# A nanobody against a bacterial transcriptional regulator, mutation by mutation

The target was a bacterial DNA-binding transcriptional regulator, possibly a single domain of the full protein. Its binding site combined helical surface with adjoining loops.

Target sequence: MGVRSNTERPHNVEPIPGLDPLADAVIALRTRDEARRFLRDLCTLPELQALAHRWQTVQLLEQNVPYLEIAQRVPTSTATVTRVAQWLRHGTGGYRIALDRTKRKRS

Starting nanobody: QLQLVESGGGLVQAGGSMRLSCAASGFSSILSMGWHRQAPGKQRELVAKIYGDYTLYDDSVKGRFTISRDNTKNTVYLQMNSLKVEDTAVYYCAAGAYRGGDPAIYWGQGTQVTVSS

Backbone model:
Amino acid sequence: MGVRSNTERPHNVEPIPGLDPLADAVIALRTRDEARRFLRDLCTLPELQALAHRWQTVQLLEQNVPYLEIAQRVPTSTATVTRVAQWLRHGTGGYRIALDRTKRKRS
Amino acid sequence: QLQLVESGGGLVQAGGSMRLSCAASGFSSILSMGWHRQAPGKQRELVAKIYGDYTLYDDSVKGRFTISRDNTKNTVYLQMNSLKVEDTAVYYCAAGAYRGGDPAIYWGQGTQVTVSS
Repeated sequence: MGVRSNTERPHNVEPIPGLDPLADAVIALRTRDEARRFLRDLCTLPELQALAHRWQTVQLLEQNVPYLEIAQRVPTSTATVTRVAQWLRHGTGGYRIALDRTKRKRS
Repeated sequence: QLQLVESGGGLVQAGGSMRLSCAASGFSSILSMGWHRQAPGKQRELVAKIYGDYTLYDDSVKGRFTISRDNTKNTVYLQMNSLKVEDTAVYYCAAGAYRGGDPAIYWGQGTQVTVSS
């Protein structure tokens, strides 16, 4: 942590216009097949791969897999694993909610 | 300057209750707030966290502790009921907030909670 570790930078990345209507579309989907179709139509293949890699990274982090091993397995960079971990732990809770709800469904 | 200031700690009898408070100042945007604790000789561990209306608790405190937040004051609370000697620790307030476009964690100074038998 540098000298600015306790200094919040102003940034105007939120709100994102259009995000709420997109979220509404997502919650309207009812099955894995519908979700897969929507994501395929919405995303280019590289975008879809990046999203899938981030979600896989979240799942491995939840299993306490070491960061270097995660980077090899997904695959991705250790920088990406670190950023995903920051969002999982200190972000908005979106990953936590999704983990909790998919974990309960499997158990 | 960004600050998290805890209050409310102290000595309490087992079975008792205590409420911790943490006031955040200087933050333009807070993504999450929470409480961690560190007992002597142990690692700091998550106790409870709140993201908007979603709450998360360590299994050891479920049903006994309640986290809440007053968004108008950027203040988070931890209501601790049915306290046990094992809850003795330094309790740290934590906030997730943006730093350079990514979330980072910020810590308070800690407040001692001692539960006597």

In the starting model, the binder's CDR3 loop lay against target Arg83, Gln86, Trp87 and His90 and reached Glu14. CDR1 touched the target's loop at Gly91, while CDR2 covered the stretch from Arg89 to Asp100.

Every structure and effect described here was computed, and none was measured. Each mutant was made from the best design so far, the incumbent, and compared with it.

## Phe27Ser and Ser32Gln

Phe27Ser and Ser32Gln were evaluated together, and the predicted effect on binding was neutral. Neither side chain at CDR1 position 27 had a steady target contact. Binder Ser32 had only grazed target His90 and Gly91, whereas the longer glutamine rested against His90 and hydrogen-bonded to the backbone of Arg89 and Gly91. The pose shifted, but the added bonds brought no net benefit, and the starting design remained the incumbent.

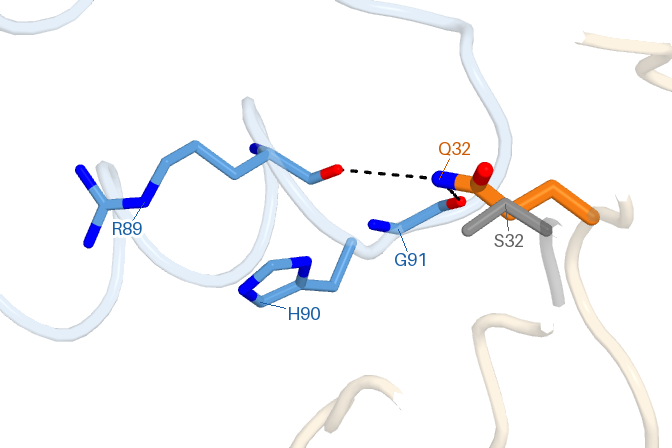
Ser32Gln is shown with the old side chain in gray, the new one in orange, and target Arg89, His90 and Gly91 in blue. Dashes in these pictures mark polar contacts in a single prediction; the text follows the consensus of the predictions, so the two can differ.

## Tyr54Arg and Tyr106Ser

The mutant carrying Tyr54Arg and Tyr106Ser was predicted to be a far weaker binder than the incumbent. In CDR2, Tyr54 had laid its ring against target Ile97 and hydrogen-bonded to Asp100, while Tyr106 in CDR3 had no steady contact. Arginine might in principle have paired with Asp100, but the mutant could not be placed reliably. Loss of the ring at 54 was a plausible cause, although an indirect effect of Ser106 could not be excluded.

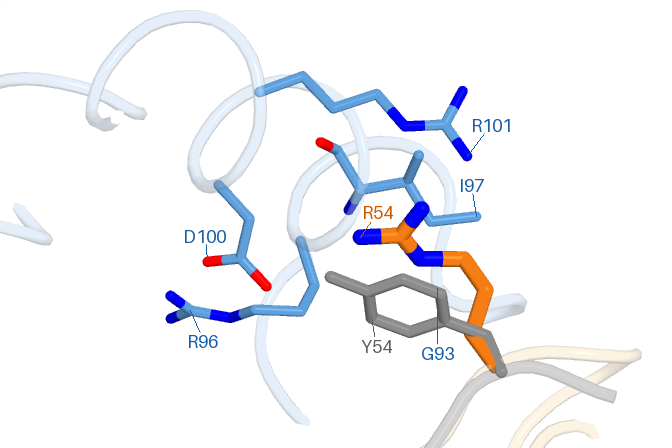
Tyr54Arg is laid onto the incumbent's pose near target Arg96, Ile97 and Asp100.

## Gly52Phe and Ile105Tyr

With the incumbent as the baseline, Gly52Phe and Ile105Tyr raised predicted affinity. Gly52 in CDR2 had made no steady contact, but phenylalanine reached target Glu8, Arg9, Pro10, Val13 and Thr92. In CDR3, Tyr105 lay against target His90 as isoleucine had. The pose shifted, binder Tyr51 gained a hydrogen bond to the backbone of target Arg89, and binder Tyr54 gained contact with target Arg96.

Covering the nonpolar surfaces of proline and valine with an aromatic ring was a likely source of the gain, though neither mutation was tested alone. Both were carried forward in the new incumbent.

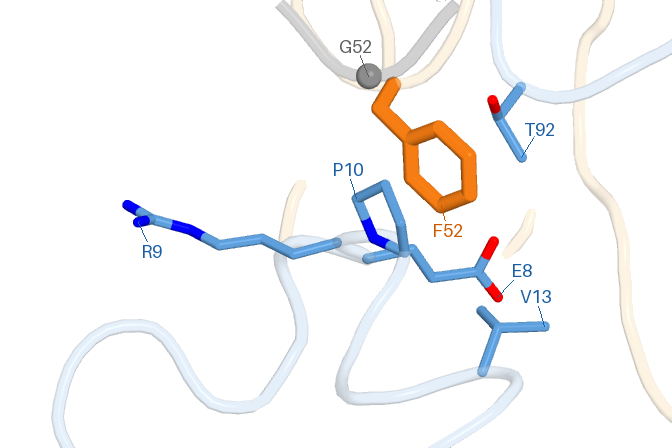
Gly52Phe is shown among target Glu8, Arg9, Pro10, Val13 and Thr92, with the old binder laid onto the new pose.

## Phe52Tyr and Tyr98Glu

The computed binding call for Phe52Tyr with Tyr98Glu was a loss. Binder Tyr52 touched target Pro10 and His11, giving up the rest of the phenylalanine's patch. In CDR3, Tyr98 had hydrogen-bonded to target Glu14 and leaned on both Glu14 and Trp87. Glutamate held neither, perhaps because it brought a negative charge near Glu14. Binder Leu31 gained contact with target Trp87, which did not compensate.

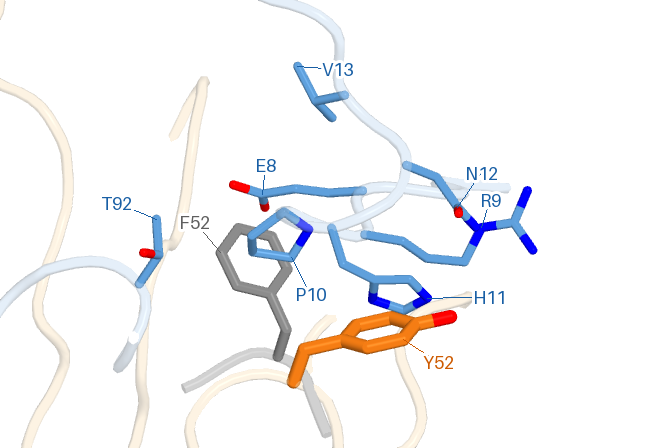
Phe52Tyr is shown beside target Glu8 through Val13 and Thr92.

## Leu31Tyr and Phe52Asn

Leu31Tyr with Phe52Asn amounted to a downgrade in predicted binding. In CDR1, Tyr31 kept leucine's contact with target Gly91, added Thr92 and hydrogen-bonded to the His90 backbone. The small, polar Asn52, however, had no steady hold on the target. As the pose shifted, binder Ser32 and Tyr51 lost their bonds to the target backbone, and Tyr54 left target Arg96. These losses apparently outweighed anything gained at position 31.

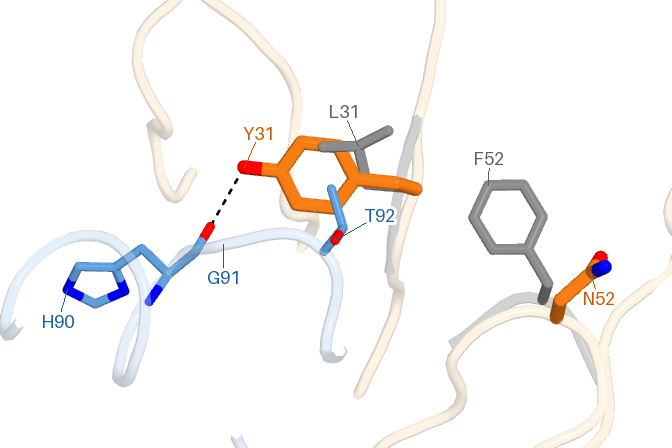
Leu31Tyr and Phe52Asn are shown with target His90, Gly91 and Thr92, the old binder laid onto the new pose.

## Ile30His and Tyr105His

Ile30His and Tyr105His were assessed as a pair, and the prediction was strongly unfavorable. Ile30 in CDR1 had only brushed target Val13, and binder Tyr105 had rested on target His90. Histidine offered less hydrophobic surface at both positions, but no dependable complex emerged to show which change mattered.

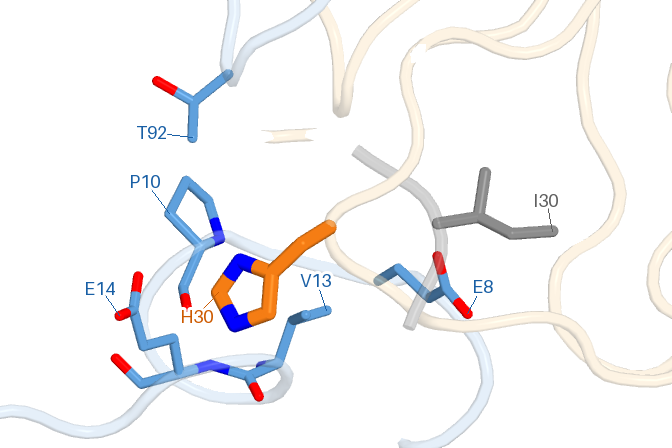
Ile30His is laid onto the incumbent's pose near target Pro10, Val13 and Glu14.

## Asp102Trp

The Asp102Trp mutant was modelled as a weaker binder than the incumbent. Asp102 in CDR3 had formed a salt bridge with target Arg83 and a hydrogen bond with Trp87. Tryptophan touched both residues but made neither bond, suggesting that a complementary charge was worth more here than added bulk.

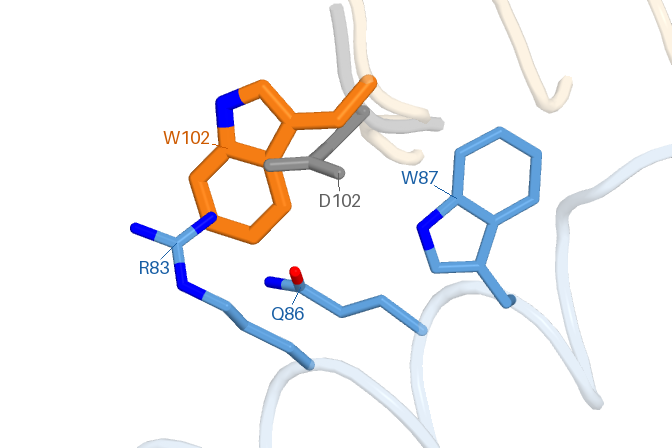
Asp102Trp is shown with target Arg83, Gln86 and Trp87.

## Ser32Leu

Relative to the incumbent, Ser32Leu sharply lowered expected affinity. The incumbent's Ser32 hydrogen-bonded to the backbone of target His90, and the mutant had no trustworthy pose. Size alone was a poor explanation, since glutamine had been tolerated in the starting design. More likely, a branched, nonpolar side chain was ill suited to facing polar backbone groups.

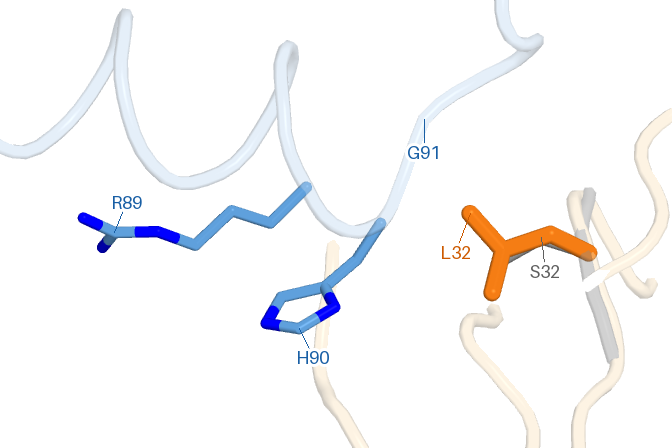
Ser32Leu is laid onto the incumbent's pose beside target Arg89, His90 and Gly91.

## Phe52Tyr and Tyr98Gln

For Phe52Tyr with Tyr98Gln, the predicted result was a loss of binding. Binder Tyr52 retained only target Pro10, and Gln98 touched target Trp87 but no longer Glu14. In the shifted pose, binder Ser29 bonded to the backbone of target Asn12 and binder Leu31 reached Trp87, while binder Pro103 lost target Gly91. Both mutated positions had given up contacts, so neither could be singled out.

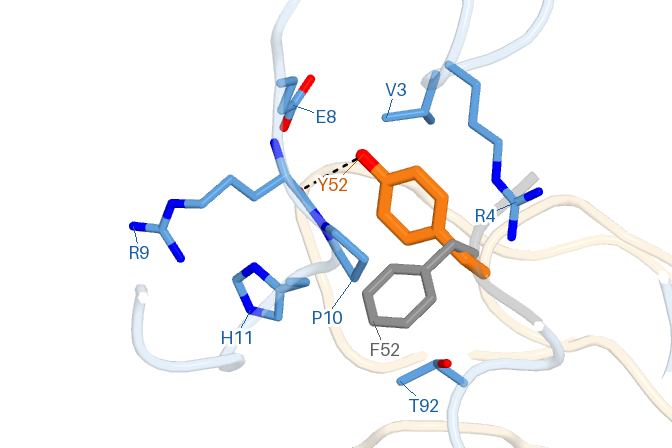
Phe52Tyr is shown with target Glu8, Arg9, Pro10, His11 and Thr92.

## Lys49Asp and Pro103Trp

Lys49Asp with Pro103Trp was a severe downgrade to modelled binding. Lys49 in CDR2 had hydrogen-bonded to target His90 and the Arg89 backbone. Pro103 in CDR3 had nestled among target Gln86, Trp87, His90 and Gly91. The mutant could not be positioned with confidence. Either change might have been responsible, since aspartate removed a long hydrogen-bond donor and tryptophan demanded much more room than proline.

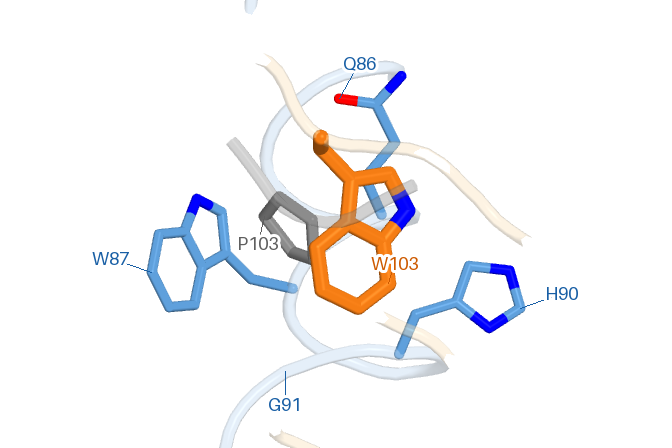
Pro103Trp is laid onto the incumbent's pose among target Gln86, Trp87, His90 and Gly91.

## Lys49Tyr and Gly96Leu

When Lys49Tyr and Gly96Leu were evaluated, the computed call was strongly unfavorable. Tyrosine removed the amine that had served target Arg89 and His90. Binder Gly96, in CDR3, had scarcely met His90, but leucine there may have crowded the interface or altered the loop. No reliable pose was available to separate these explanations.

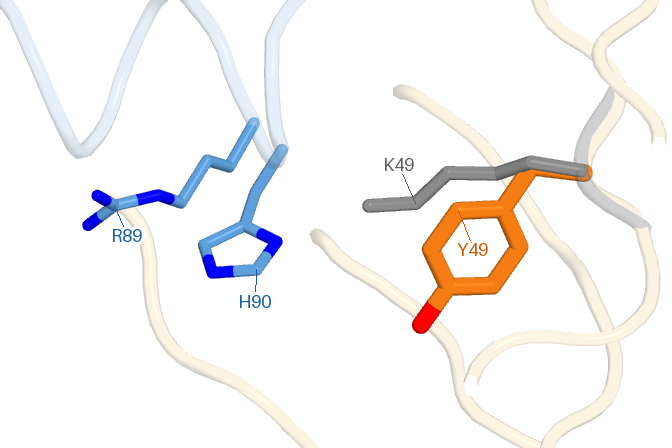
Lys49Tyr is laid onto the incumbent's pose beside target Arg89 and His90.

## Tyr51Val

The Tyr51Val mutant was predicted to bind far more weakly than the incumbent. Tyr51 in CDR2 had stretched across target Arg89, Gly91, Thr92, Gly93 and Arg96, hydrogen-bonding to the Arg89 backbone. Glycines leave a loop's backbone accessible to a flat ring. Valine probably lacked the reach to cover this surface, and it gave no convincing complex.

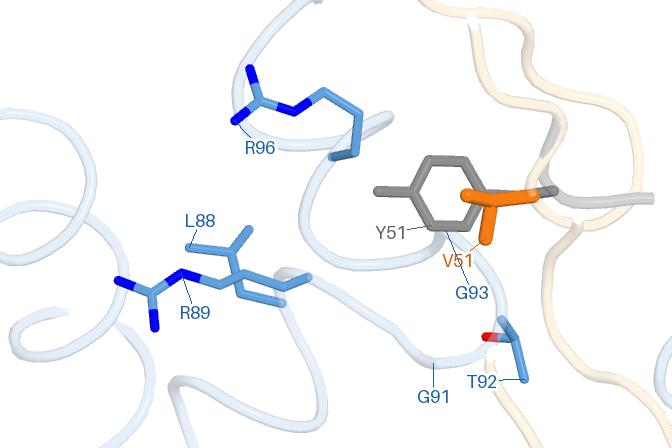
Tyr51Val is laid onto the incumbent's pose near target Arg89, Gly91 through Gly93, and Arg96.

## Phe52Tyr

Against the incumbent baseline, Phe52Tyr alone lowered predicted affinity. The binder's ring kept target Pro10, Val13 and Thr92 but lost Glu8 and Arg9 as the pose shifted. The added hydroxyl was presumably hard to accommodate in this patch. This mutation could therefore have accounted for some or all of the earlier losses seen alongside Tyr98Glu and Tyr98Gln.

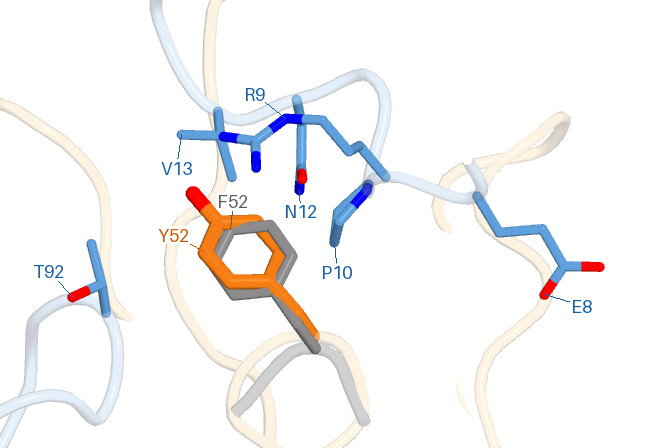
Phe52Tyr is shown with target Glu8, Arg9, Pro10, Val13 and Thr92.

## Tyr51Asn

The modelled binding call for Tyr51Asn was a large loss. Asparagine could form hydrogen bonds, but was probably too short to replace tyrosine along target Arg89 and the following loop, and no secure pose resulted. Small polar and nonpolar replacements had both fared badly, which pointed to a need for the long aromatic side chain.

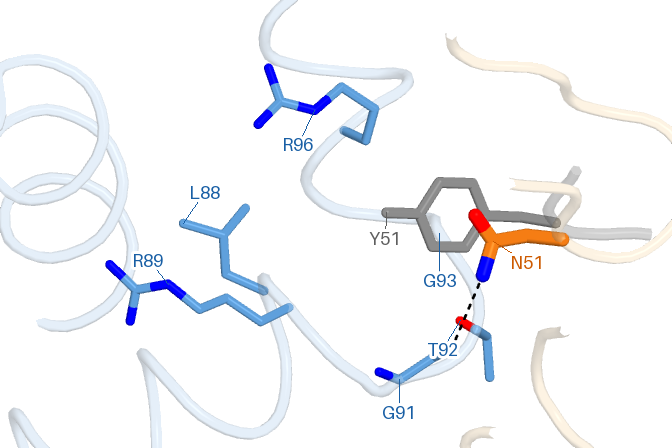
Tyr51Asn is shown with target Arg89, Gly91 through Gly93, and Arg96.

## Lys49Asp and Phe52Tyr

Lys49Asp with Phe52Tyr represented a steep downgrade in expected binding and left the pose unresolved. Phe52Tyr alone had cost less, so the additional damage implicated Lys49Asp. A short carboxylate could not donate a hydrogen bond to the backbone of target Arg89 as lysine had.

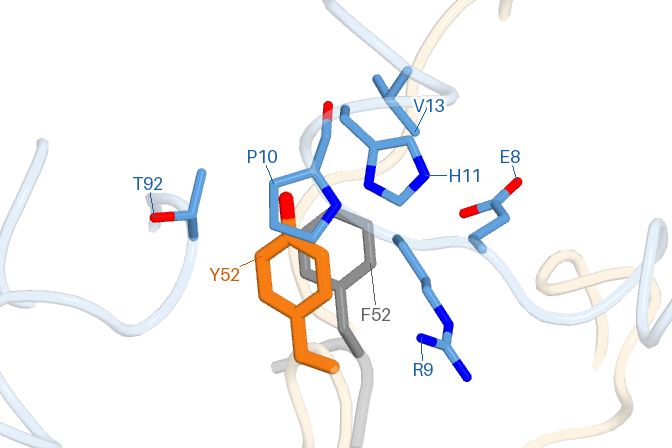
Phe52Tyr is laid onto the incumbent's pose near target Glu8, Arg9, Pro10, Val13 and Thr92.

## Tyr98Leu

Tyr98Leu was evaluated alone, and its predicted effect on binding was favorable. Leucine gave up the hydrogen bond to target Glu14 but stayed in contact with Glu14 and Trp87, and binder Leu31 also settled against Trp87. A compact hydrophobic group beside the indole ring appeared more useful than the lost bond. The mutation was carried forward in the new incumbent.

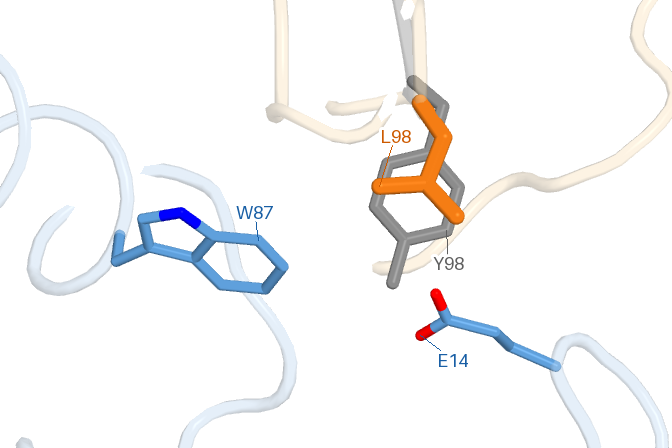
Tyr98Leu is shown with target Glu14 and Trp87.

## Ser32Asn

The Ser32Asn mutant was about equal to the incumbent in computed binding. Asparagine kept the bond to the backbone of target His90, added one to the Gly91 backbone and lay against His90. Binder Ile50 and the Phe52 backbone engaged target Asn6, while binder Leu31 lost target Trp87. As with glutamine, extra hydrogen bonds gave no clear advantage, and serine was retained.

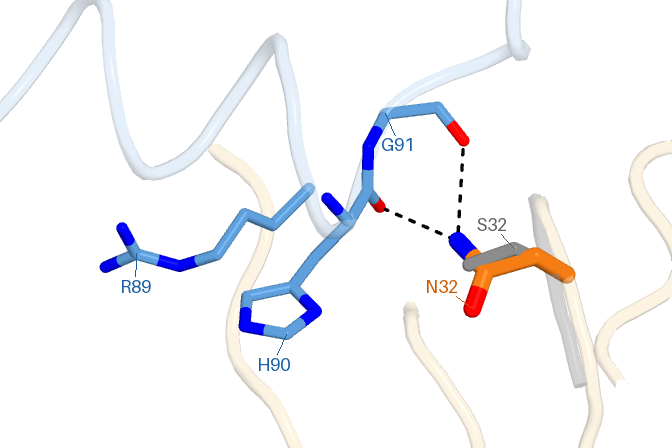
Ser32Asn is shown with target Arg89, His90 and Gly91.

## Ile30Val and Pro103Asn

Compared with the incumbent, Ile30Val and Pro103Asn greatly lowered predicted affinity. Binder Val30 brushed target Val13 much as isoleucine had. Binder Asn103 bonded to the backbone of target Gln86 and His90 and still touched Gln86 and Trp87, but lacked proline's snug contact with His90 and Gly91. Elsewhere, binder Phe52 lost target Glu8 and Arg9, and framework Asn71 lost Glu8. Removing the rigid proline was the likelier cause, although it was not isolated.

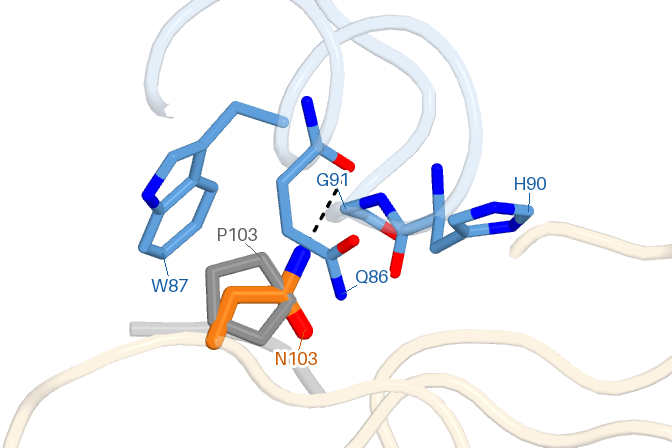
Pro103Asn is shown with target Gln86, Trp87, His90 and Gly91.

## Leu98Gln

The predicted binding call for Leu98Gln was a loss. Glutamine only skimmed target Glu14 and Trp87, and binder Pro103 lost contact with target Gly91. Since glutamine is close to leucine in size, the result supported a preference for nonpolar surface at this position.

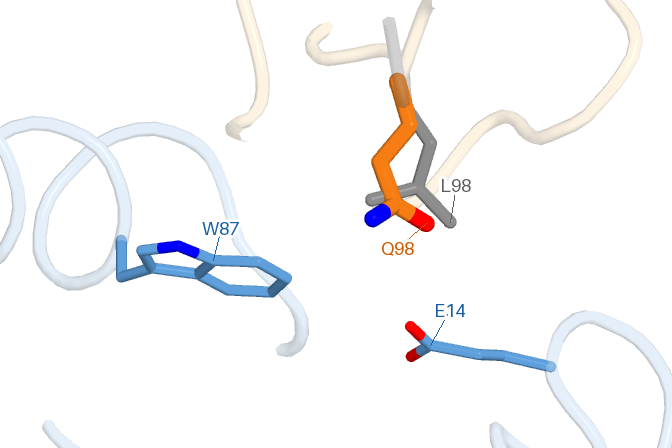
Leu98Gln is shown with target Glu14 and Trp87.

## The design and its interface

The best design carried Gly52Phe, Tyr98Leu and Ile105Tyr. It was predicted to bind far better than the starting nanobody, with moderate confidence in the modelled interface.

Final sequence: QLQLVESGGGLVQAGGSMRLSCAASGFSSILSMGWHRQAPGKQRELVAKIYFDYTLYDDSVKGRFTISRDNTKNTVYLQMNSLKVEDTAVYYCAAGALRGGDPAYYWGQGTQVTVSS

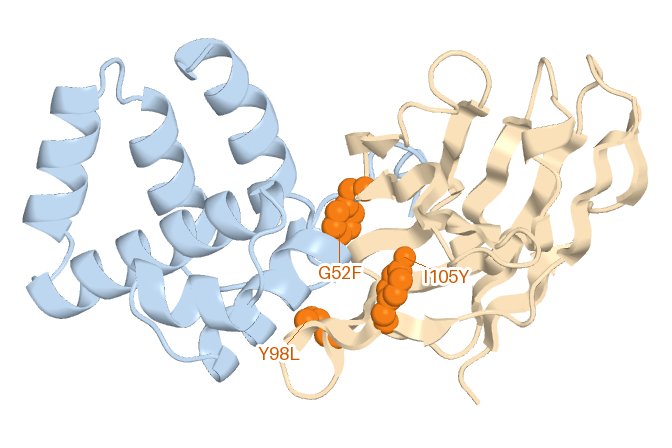
The whole complex is shown with the target in pale blue, the binder in pale orange, and binder Phe52, Leu98 and Tyr105 as orange spheres.

The predictions favored an aromatic CDR2, with Tyr51 along the target's Gly91 to Gly93 loop and Phe52 on the patch around target Pro10 and Val13. In CDR3, they favored hydrophobic Leu98 beside target Trp87 and acidic Asp102 opposite target Arg83. The target backbone from Arg89 to Gly91 suited hydrogen-bond donors, supplied by binder Lys49 and a polar residue at 32. Binder Tyr54 against target Ile97 and Asp100, and binder Pro103 and Tyr105 around target His90, also appeared worth keeping, though that evidence came only from double mutants.

The predictions disfavored shortening binder Tyr51, adding a hydroxyl to Phe52, placing leucine at 32 or glutamine at 98, reversing the charge at 49, and trading Asp102 for bulk. Additional hydrogen bonds alone were a poor guide to predicted affinity, which was best when close nonpolar packing accompanied the polar anchors at binder positions 32, 49 and 102.